# Reshaping a nanobody against a RidA family protein

Let's begin with a phenylalanine. It sits on a helix of our target, a RidA family protein from Eubacteriales, with polar side chains nearby and a loop carrying both kinds of charge just beyond. Facing it is a nanobody of 117 residues.

The target: MEKITKIETVEVAISRNGISQAVRFGNVLFVSGQVGEDIQGNIPKGIEAQVELAIENARRILRAAGSDLDKVLMCRCFLQKQEDFAGMNQVYFKYFGDAKVGPARYTVVAPPVADCYLFEIAMFAVVE

The starting nanobody: QVQLVESGGGLVQAGGSLRLSCAASGIIVSKNLMAWYRQDPGKQRALVARIYGDGTTKYDDSVKGRFTISRDNAKNTVHLQMNSLKPEDTAVYYCNALDYETADYYWGQGTQVTVSS

Computed backbone of the complex, before any changes:
Amino acid sequence: MEKITKIETVEVAISRNGISQAVRFGNVLFVSGQVGEDIQGNIPKGIEAQVELAIENARRILRAAGSDLDKVLMCRCFLQKQEDFAGMNQVYFKYFGDAKVGPARYTVVAPPVADCYLFEIAMFAVVE
Amino acid sequence: QVQLVESGGGLVQAGGSLRLSCAASGIIVSKNLMAWYRQDPGKQRALVARIYGDGTTKYDDSVKGRFTISRDNAKNTVHLQMNSLKPEDTAVYYCNALDYETADYYWGQGTQVTVSS
């Protein structure tokens, strides 16, 4: 029976009790939604900086699990505002645009819980 | 409505140079992702060079130091300067664009580059 294990790194803000940064089942990882906030609570201005930081936070979690961005299967992207879609894509494709098989993606305008978060990303990935 | 028209291909001897051009309409090259791909007979298209909206670039390792991607924003055109050409560079070269507003890709019809030894 595969076990559910918690992934955690001090390089990313520690989640509240009951919400893991990621969980692993077998060789599959489920990465919690990441926002553009650093471990000191700083939130950079603008969509491009927040997308970069959110993806870098997810990358840190992936690496703590023995994975990386090239092993991502699915990205679920959430935008505060529709006008930020182009800016999101500009940064997103710097990270994912070179893959021979890029991850699946779901993008919606569905505001993250606080107005200061312009962007949130959740990922499914594999560990090899 | 987006159109990409390549030009500048042809026959050149090894060690020579060619400059490929991609004239774009319906998409602004300075605000979107532009790229050159190549296709060998019977193979999938492969990335050669890319220029992002912010002006940063990326190259396949086989062409670093020999090829340069650039854009002329006034003419809405992307270029590939191909120096020190080798017979292995023989392929059909395609202009490619990704529209950041839609996440859609567009392709030109391709231009043949042939490098004779």
């Amino acid at each position: 029976m595969e076990k559910i294990t918690k992934i955690e790194t001090v390089e990313v803000a520690i989640s509240r009790n009951g919400i893991s940064q990621a969980v692993r089942f077998g060789n599959v990882l489920f990465v919690s939604g990441q926002v553009g906030e650093d471990i000191q609570g700083n939130i950079p201005k603008g969509i491009e900086a927040q997308v970069e930081l959110a993806i870098e936070n997810a990358r840190r979690i992936l690496r703590a699990a023995g994975s990386d961005l090239d092993k991502v299967l699915m990205c679920r992207c959430f935008l505060q505002k529709q006008e930020d879609f182009a800016g999101m894509n500009q940064v997103y494709f710097k990270y994912f645009g070179d893959a021979k098989v890029g991850p699946a993606r779901y993008t919606v305008v569905a505001p993250p819980v606080a107005d200061c978060y312009l962007f949130e990303i959740a990922m499914f990935a594999v560990v090899e | 409505q987006v159109q990409l028209v390549e030009s500048g291909g042809g026959l050149v001897q090894a060690g020579g140079s060619l400059r490929l051009s991609c004239a774009a309409s319906g998409i602004i090259v300075s605000k979107n992702l532009m790229a050159w791909y190549r296709q060998d007979p019977g193979k999938q298209r492969a990335l050669v060079a890319r220029i992002y909206g912010d002006g940063t670039t990326k190259y396949d390792d086989s062409v670093k130091g020999r090829f340069t991607i650039s854009r002329d924003n006034a003419k809405n055109t992307v270029h590939l300067q191909m120096n020190s050409l080798k017979p292995e560079d023989t392929a059909v070269y395609y202009c490619n664009a990704l529209d950041y507003e839609t996440a859609d890709y567009y392709w030109g019809q391709g231009t043949q580059v042939t490098v004779s030894s």

Every structure and binding effect here is a computed estimate that still needs checking by experiment. Residues are numbered sequentially along each chain, not by an antibody scheme.

Our phenylalanine is target F93, and the binder's L98, in CDR3, rests against it. Binder Y100 lies across target A86, N89 and Q90. From CDR2, Y52 and D54 meet target K94, R50 and K58 form salt bridges with target D98, and R50 also hydrogen-bonds to the backbone of target G97.

## L98V

In terms of predicted binding, L98V leaves the binder on par with the starting design. Valine is shorter than leucine but still meets target F93, and binder Y100, A103 and Y105 now touch that ring too, perhaps making up the difference. We stay with leucine.

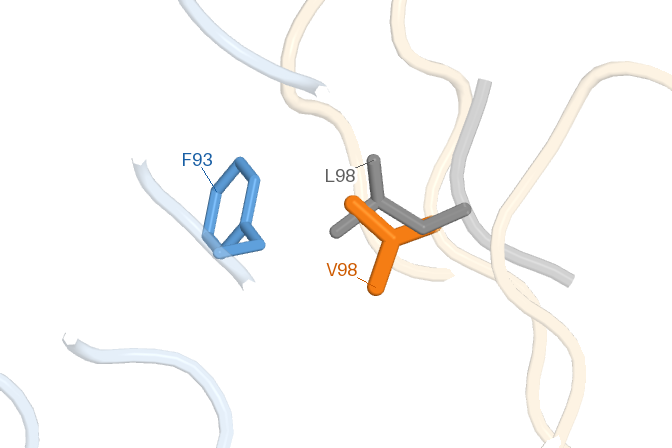
Here is L98V beside target F93, with the old side chain gray, the new one orange and the target blue. These views use one predicted model apiece and draw its polar contacts as dashes; the text follows the consensus of the predictions, so the two can differ.

## T56S

Given T56S, the variant is expected to roughly equal the starting design in binding. Threonine and serine alike only graze target K94 from this CDR2 position. Binder Y52 gains a hydrogen bond to target D98 without evident benefit, and the replacement is not kept.

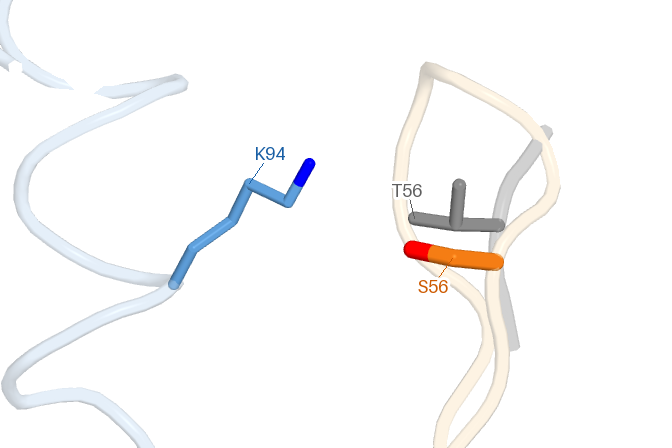
T56S appears beside target K94.

## Y100P

Honestly, the Y100P mutant looks like a step backward in the predictions. Besides covering target A86, N89 and Q90, the tyrosine hydrogen-bonds to N89 through its backbone. With proline, no reliable complex emerges. Proline lacks both the aromatic ring and the backbone NH, and either loss could matter.

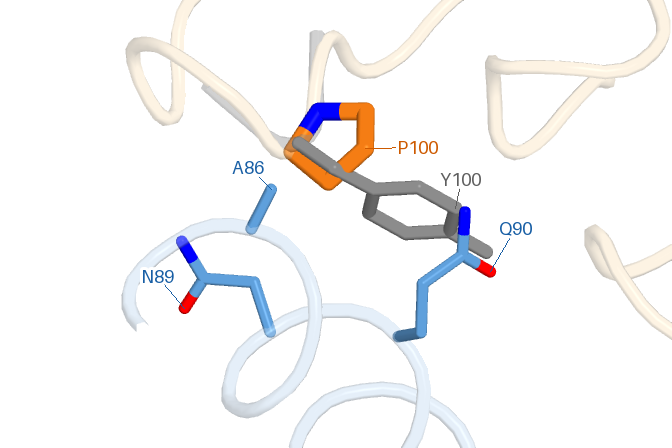
Y100P is shown with target A86, N89 and Q90.

## T102K

For modelled binding, T102K makes the binder inferior to the starting design. This CDR3 threonine just brushes target F85, and the lysine variant cannot be placed with confidence. So faint a contact explains little, though a long, charged side chain may fit poorly here.

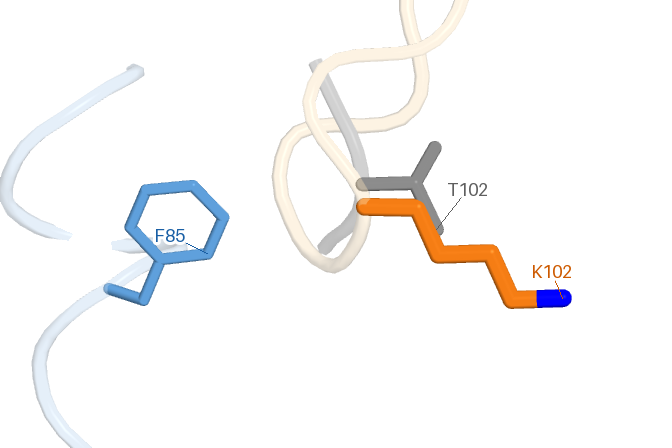
Target F85 is drawn next to T102K.

## Y52H/T56P

Given Y52H/T56P, the variant is expected to far surpass the starting design in binding. In CDR2, histidine leans on target K94 as tyrosine does, while proline gives up threonine's glancing touch there.

The larger changes are elsewhere. Framework Y37 now lies against target A99 and hydrogen-bonds to its backbone, and binder R50 settles onto target G97. Binder R50 and K58 lose their salt bridges to target D98, and K58 no longer rests on it. A closer fit to the target's loop may outweigh those charge pairs, but we cannot credit either replacement alone. Both go forward in the best design so far.

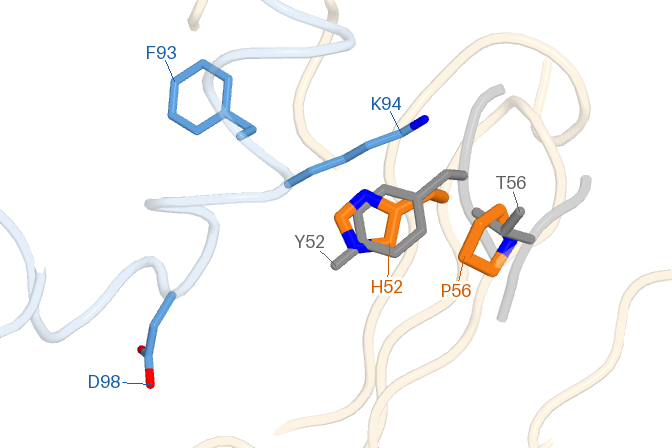
Y52H/T56P is shown with target F93, K94 and D98.

## D104E

The D104E mutant looks like a predicted improvement on the best design so far. Neither aspartate nor the longer glutamate keeps a lasting contact with the target from this CDR3 position, so the contacts don't explain the gain. We carry E104 forward.

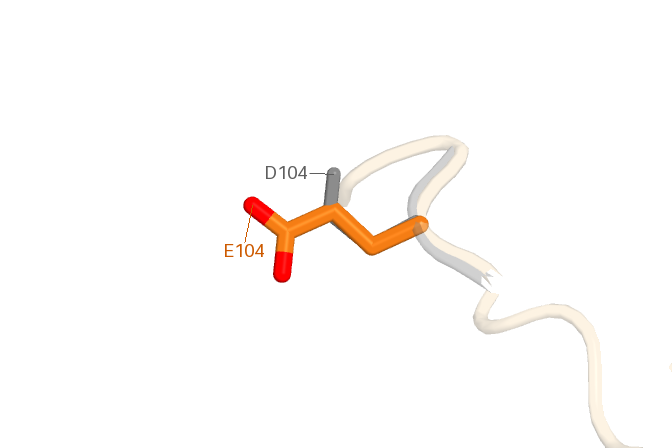
Here is D104E, with no target residue close enough to draw.

## L33E/Y105A

In predicted binding, L33E/Y105A makes the binder far inferior to the best design so far. L33, in CDR1, sits against target G97, whereas glutamate only skims target F93. Y105, in CDR3, covers target A99, a contact alanine loses. Binder Y37 also lets go of target A99 and K100.

Notice that the salt bridges from binder R50 and K58 to target D98 return. Again, they seem a poor substitute for a snug fit along the loop.

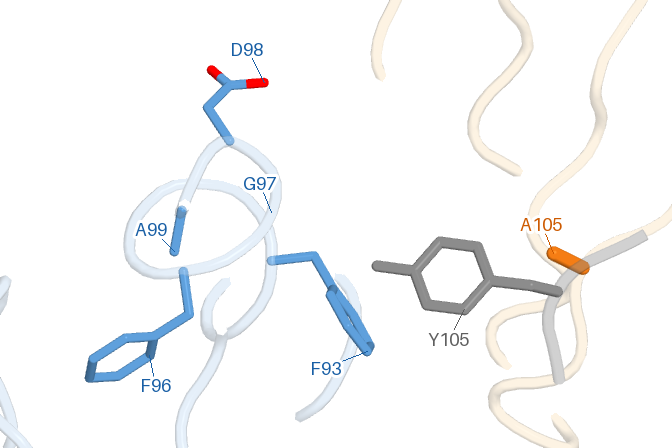
Y105A is shown with target F93, F96, G97, D98 and A99.

## A103E

Given A103E, the variant is expected to fall far short of the best design so far. This CDR3 alanine tucks against target F93, and with glutamate there is no dependable bound arrangement. A spot that suits a methyl group probably has trouble housing a larger, charged side chain.

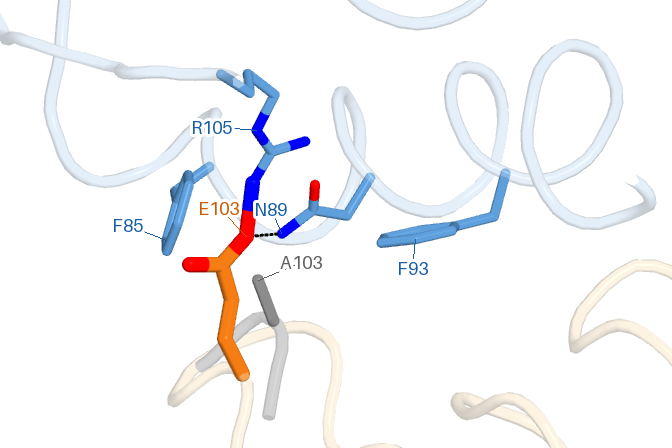
A103E appears among target F85, N89, F93 and R105.

## L98D/Y100F

Frankly, the L98D/Y100F mutant looks like a big step backward, as computed. The original leucine meets target F93 and the tyrosine spans target A86, N89 and Q90; the variant has no convincing placement. Putting a carboxylate against a phenyl ring is plausibly costly, but the tyrosine's hydroxyl disappears too, and we cannot separate the effects.

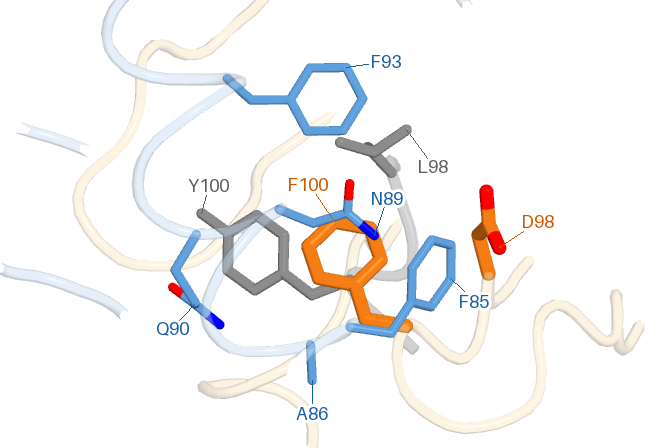
L98D/Y100F is shown with target F85, A86, N89, Q90 and F93.

## D54E

As for modelled binding, D54E makes the binder much weaker than the best design so far. The CDR2 aspartate forms a salt bridge with target K94. Glutamate keeps the charge and adds just one methylene, yet the complex becomes uncertain. That suggests reach and geometry matter here as well as charge.

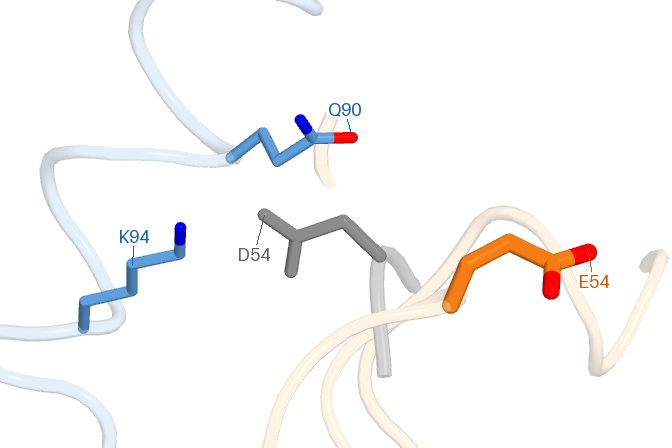
D54E, laid onto the earlier design's pose, is shown with target Q90 and K94.

## R50F/L98A

With R50F/L98A, the variant is expected to trail the best design so far by a wide margin. Binder R50 rests on target G97 and hydrogen-bonds to the backbone of target K94 and G97, bonds a phenylalanine side chain cannot make. Alanine, meanwhile, offers target F93 less surface than leucine. No trustworthy complex results, and either replacement could be responsible.

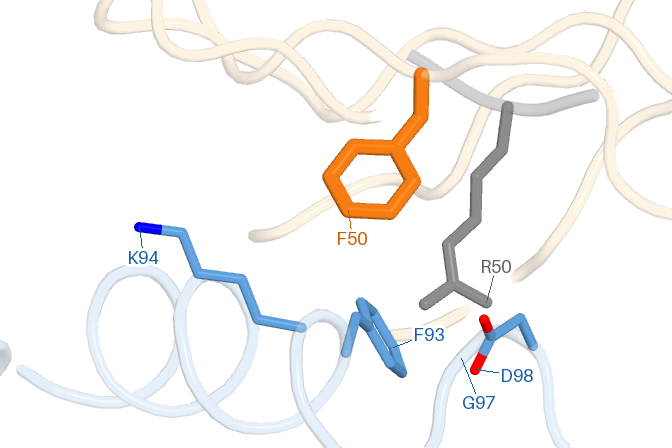
R50F is shown with target F93, K94, G97 and D98.

## Y100S

The Y100S mutant looks like a major setback in predicted binding. Tyrosine stretches over target A86, N89 and Q90, while the serine variant finds no clear position. Serine retains a backbone NH, so the loss points toward the tyrosine side chain itself.

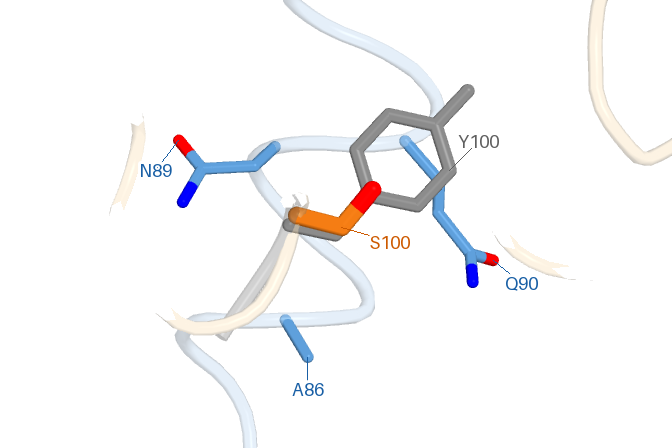
Y100S appears beside target A86, N89 and Q90.

## Y100F/A103S

In terms of computed binding, Y100F/A103S puts the binder far below the best design so far. Phenylalanine keeps the backbone hydrogen bond to target N89 and the contact with N89 and Q90, but trades target A86 for F93. Serine gives up alanine's contact with target F93 and hydrogen-bonds to target N89 and R105.

Binder Y37 and H52 gain hydrogen bonds to target D98 and Q90, respectively, while framework W107 loses target K100. New hydrogen bonds must repay the cost of shedding water, and perhaps these don't. Neither replacement can be singled out.

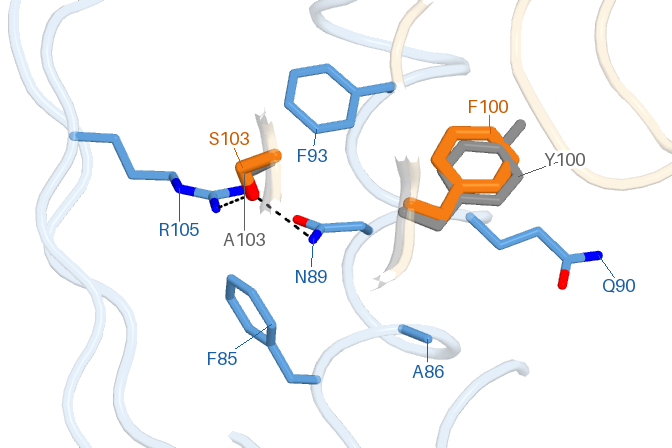
Y100F/A103S is shown with target F85, A86, N89, Q90, F93 and R105.

## R50L/T102V

Given R50L/T102V, the variant is expected to bind much less well than the best design so far. Leucine cannot reproduce arginine's hydrogen bonds to the target backbone at K94 and G97, and valine removes a hydroxyl near target F85. The lost bonds are a tempting explanation, but the replacements come together and the bound structure is unresolved.

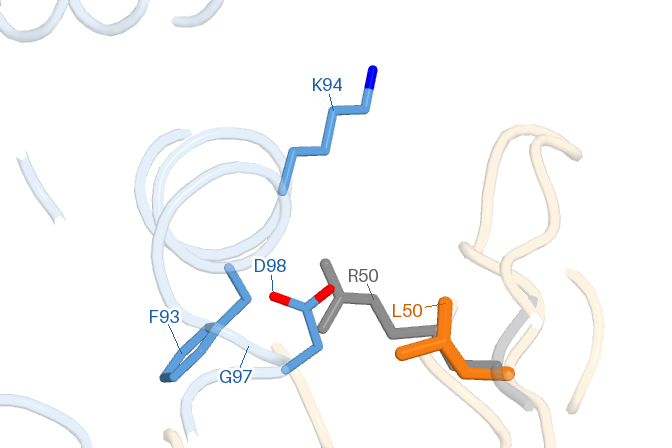
R50L appears with target F93, K94, G97 and D98.

## Y100N/T102I

Honestly, the Y100N/T102I mutant looks like a large predicted loss. Asparagine takes away the ring lying along target A86, N89 and Q90, and isoleucine adds bulk where threonine hardly reaches target F85. The variant has no secure placement. The missing ring may be enough, though isoleucine could contribute.

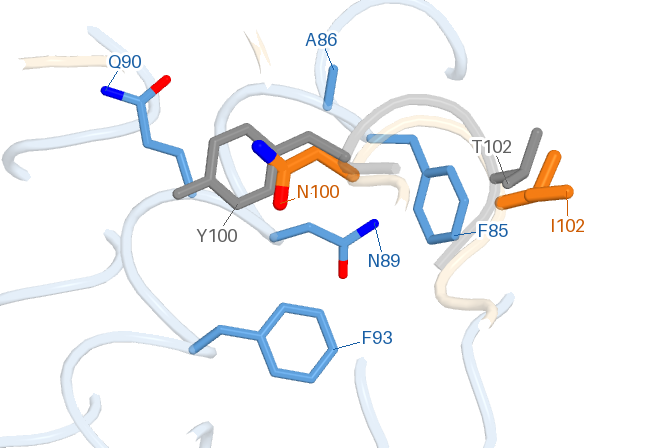
Y100N/T102I is shown with target F85, A86, N89, Q90 and F93.

## P56S

In predicted binding, P56S makes the binder superior to the best design so far. Proline has no persistent target contact, and serine only brushes target K94, so contacts say little about why. Recall that serine here merely matches threonine in the starting design. Now it replaces proline, in a binder carrying H52 and E104, and it may let CDR2 sit more comfortably. We keep S56.

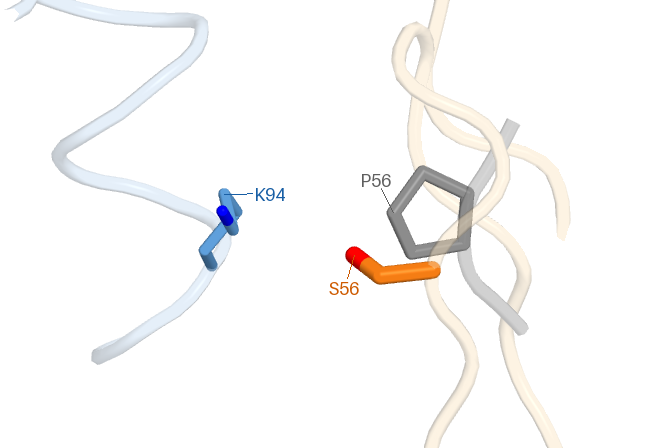
P56S is drawn beside target K94.

## Y100S with S56 in place

Given Y100S in this background, the variant is expected to fall far behind the best design so far. This time we have a structure to inspect. Serine keeps the backbone hydrogen bond to target N89 but no longer lies against that residue; it touches target A86 and Q90 and hydrogen-bonds to Q90.

Binder K31 and L33 also engage target Q90, and K58 regains its salt bridge with target D98. Meanwhile, framework Y37 loses target A99 and R45 loses target K100. The smaller residue may let the binder tip toward the helix and away from the loop.

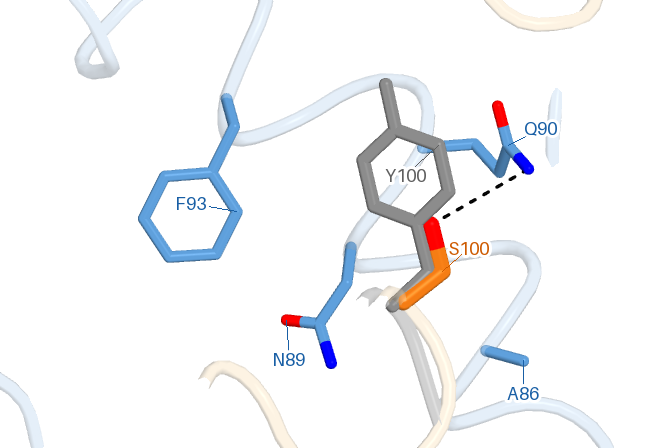
Y100S is shown with target A86, N89, Q90 and F93.

## D54T

The D54T mutant looks like a long step backward in the calculations. Threonine has no charge to sustain aspartate's salt bridge with target K94, and no credible complex appears. Taken with D54E, this suggests the position needs both the charge and the short reach of aspartate.

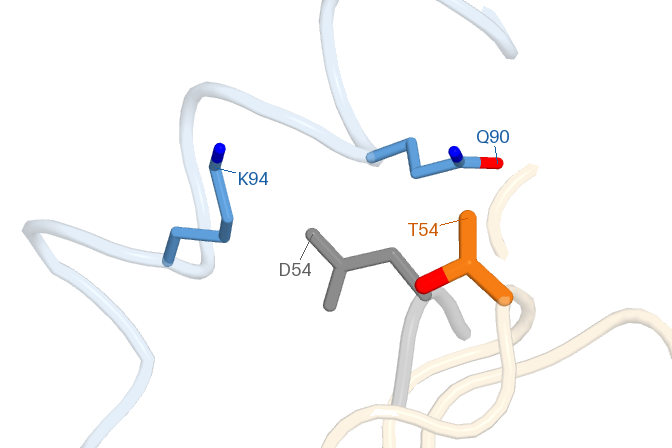
D54T appears with target Q90 and K94.

## Y52H/T56S/D104E together

The best design overall carries Y52H/T56S/D104E, with the serine arriving by way of proline. It is predicted to bind far better than the starting nanobody, and its interface is modelled with confidence.

Its sequence: QVQLVESGGGLVQAGGSLRLSCAASGIIVSKNLMAWYRQDPGKQRALVARIHGDGSTKYDDSVKGRFTISRDNAKNTVHLQMNSLKPEDTAVYYCNALDYETAEYYWGQGTQVTVSS

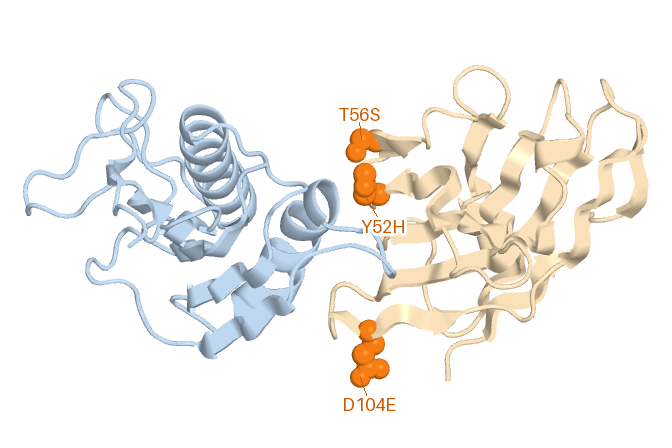
The whole final complex shows the target in pale blue and the binder in pale orange, with side chains that differ from the start as orange spheres.

## What this target wants from a binder

Around target F93, the predictions favor nonpolar side chains: binder L33, L98 and a small A103, with valine tolerated at 98 in the starting design. Along target N89 and Q90, they favor tyrosine at binder position 100. Every variant lacking it fares worse, although phenylalanine is never tried alone.

At target K94, they favor a short acid, binder D54, with H52 alongside and R50 donating hydrogen bonds to the target backbone at K94 and G97. The target's loop from D98 to K100 is met by framework Y37, R45, L47 and W107, together with Y105 of CDR3. Binder S56 and E104 are preferred to proline and aspartate, respectively, despite little or no direct contact.

The predictions argue against putting charge beside target F93 or lysine at binder position 102, changing the length or charge of binder D54, and giving up binder R50, though that is only tested in paired replacements. And they favor keeping the close fit along the target's loop over collecting salt bridges to target D98 or extra hydrogen bonds elsewhere.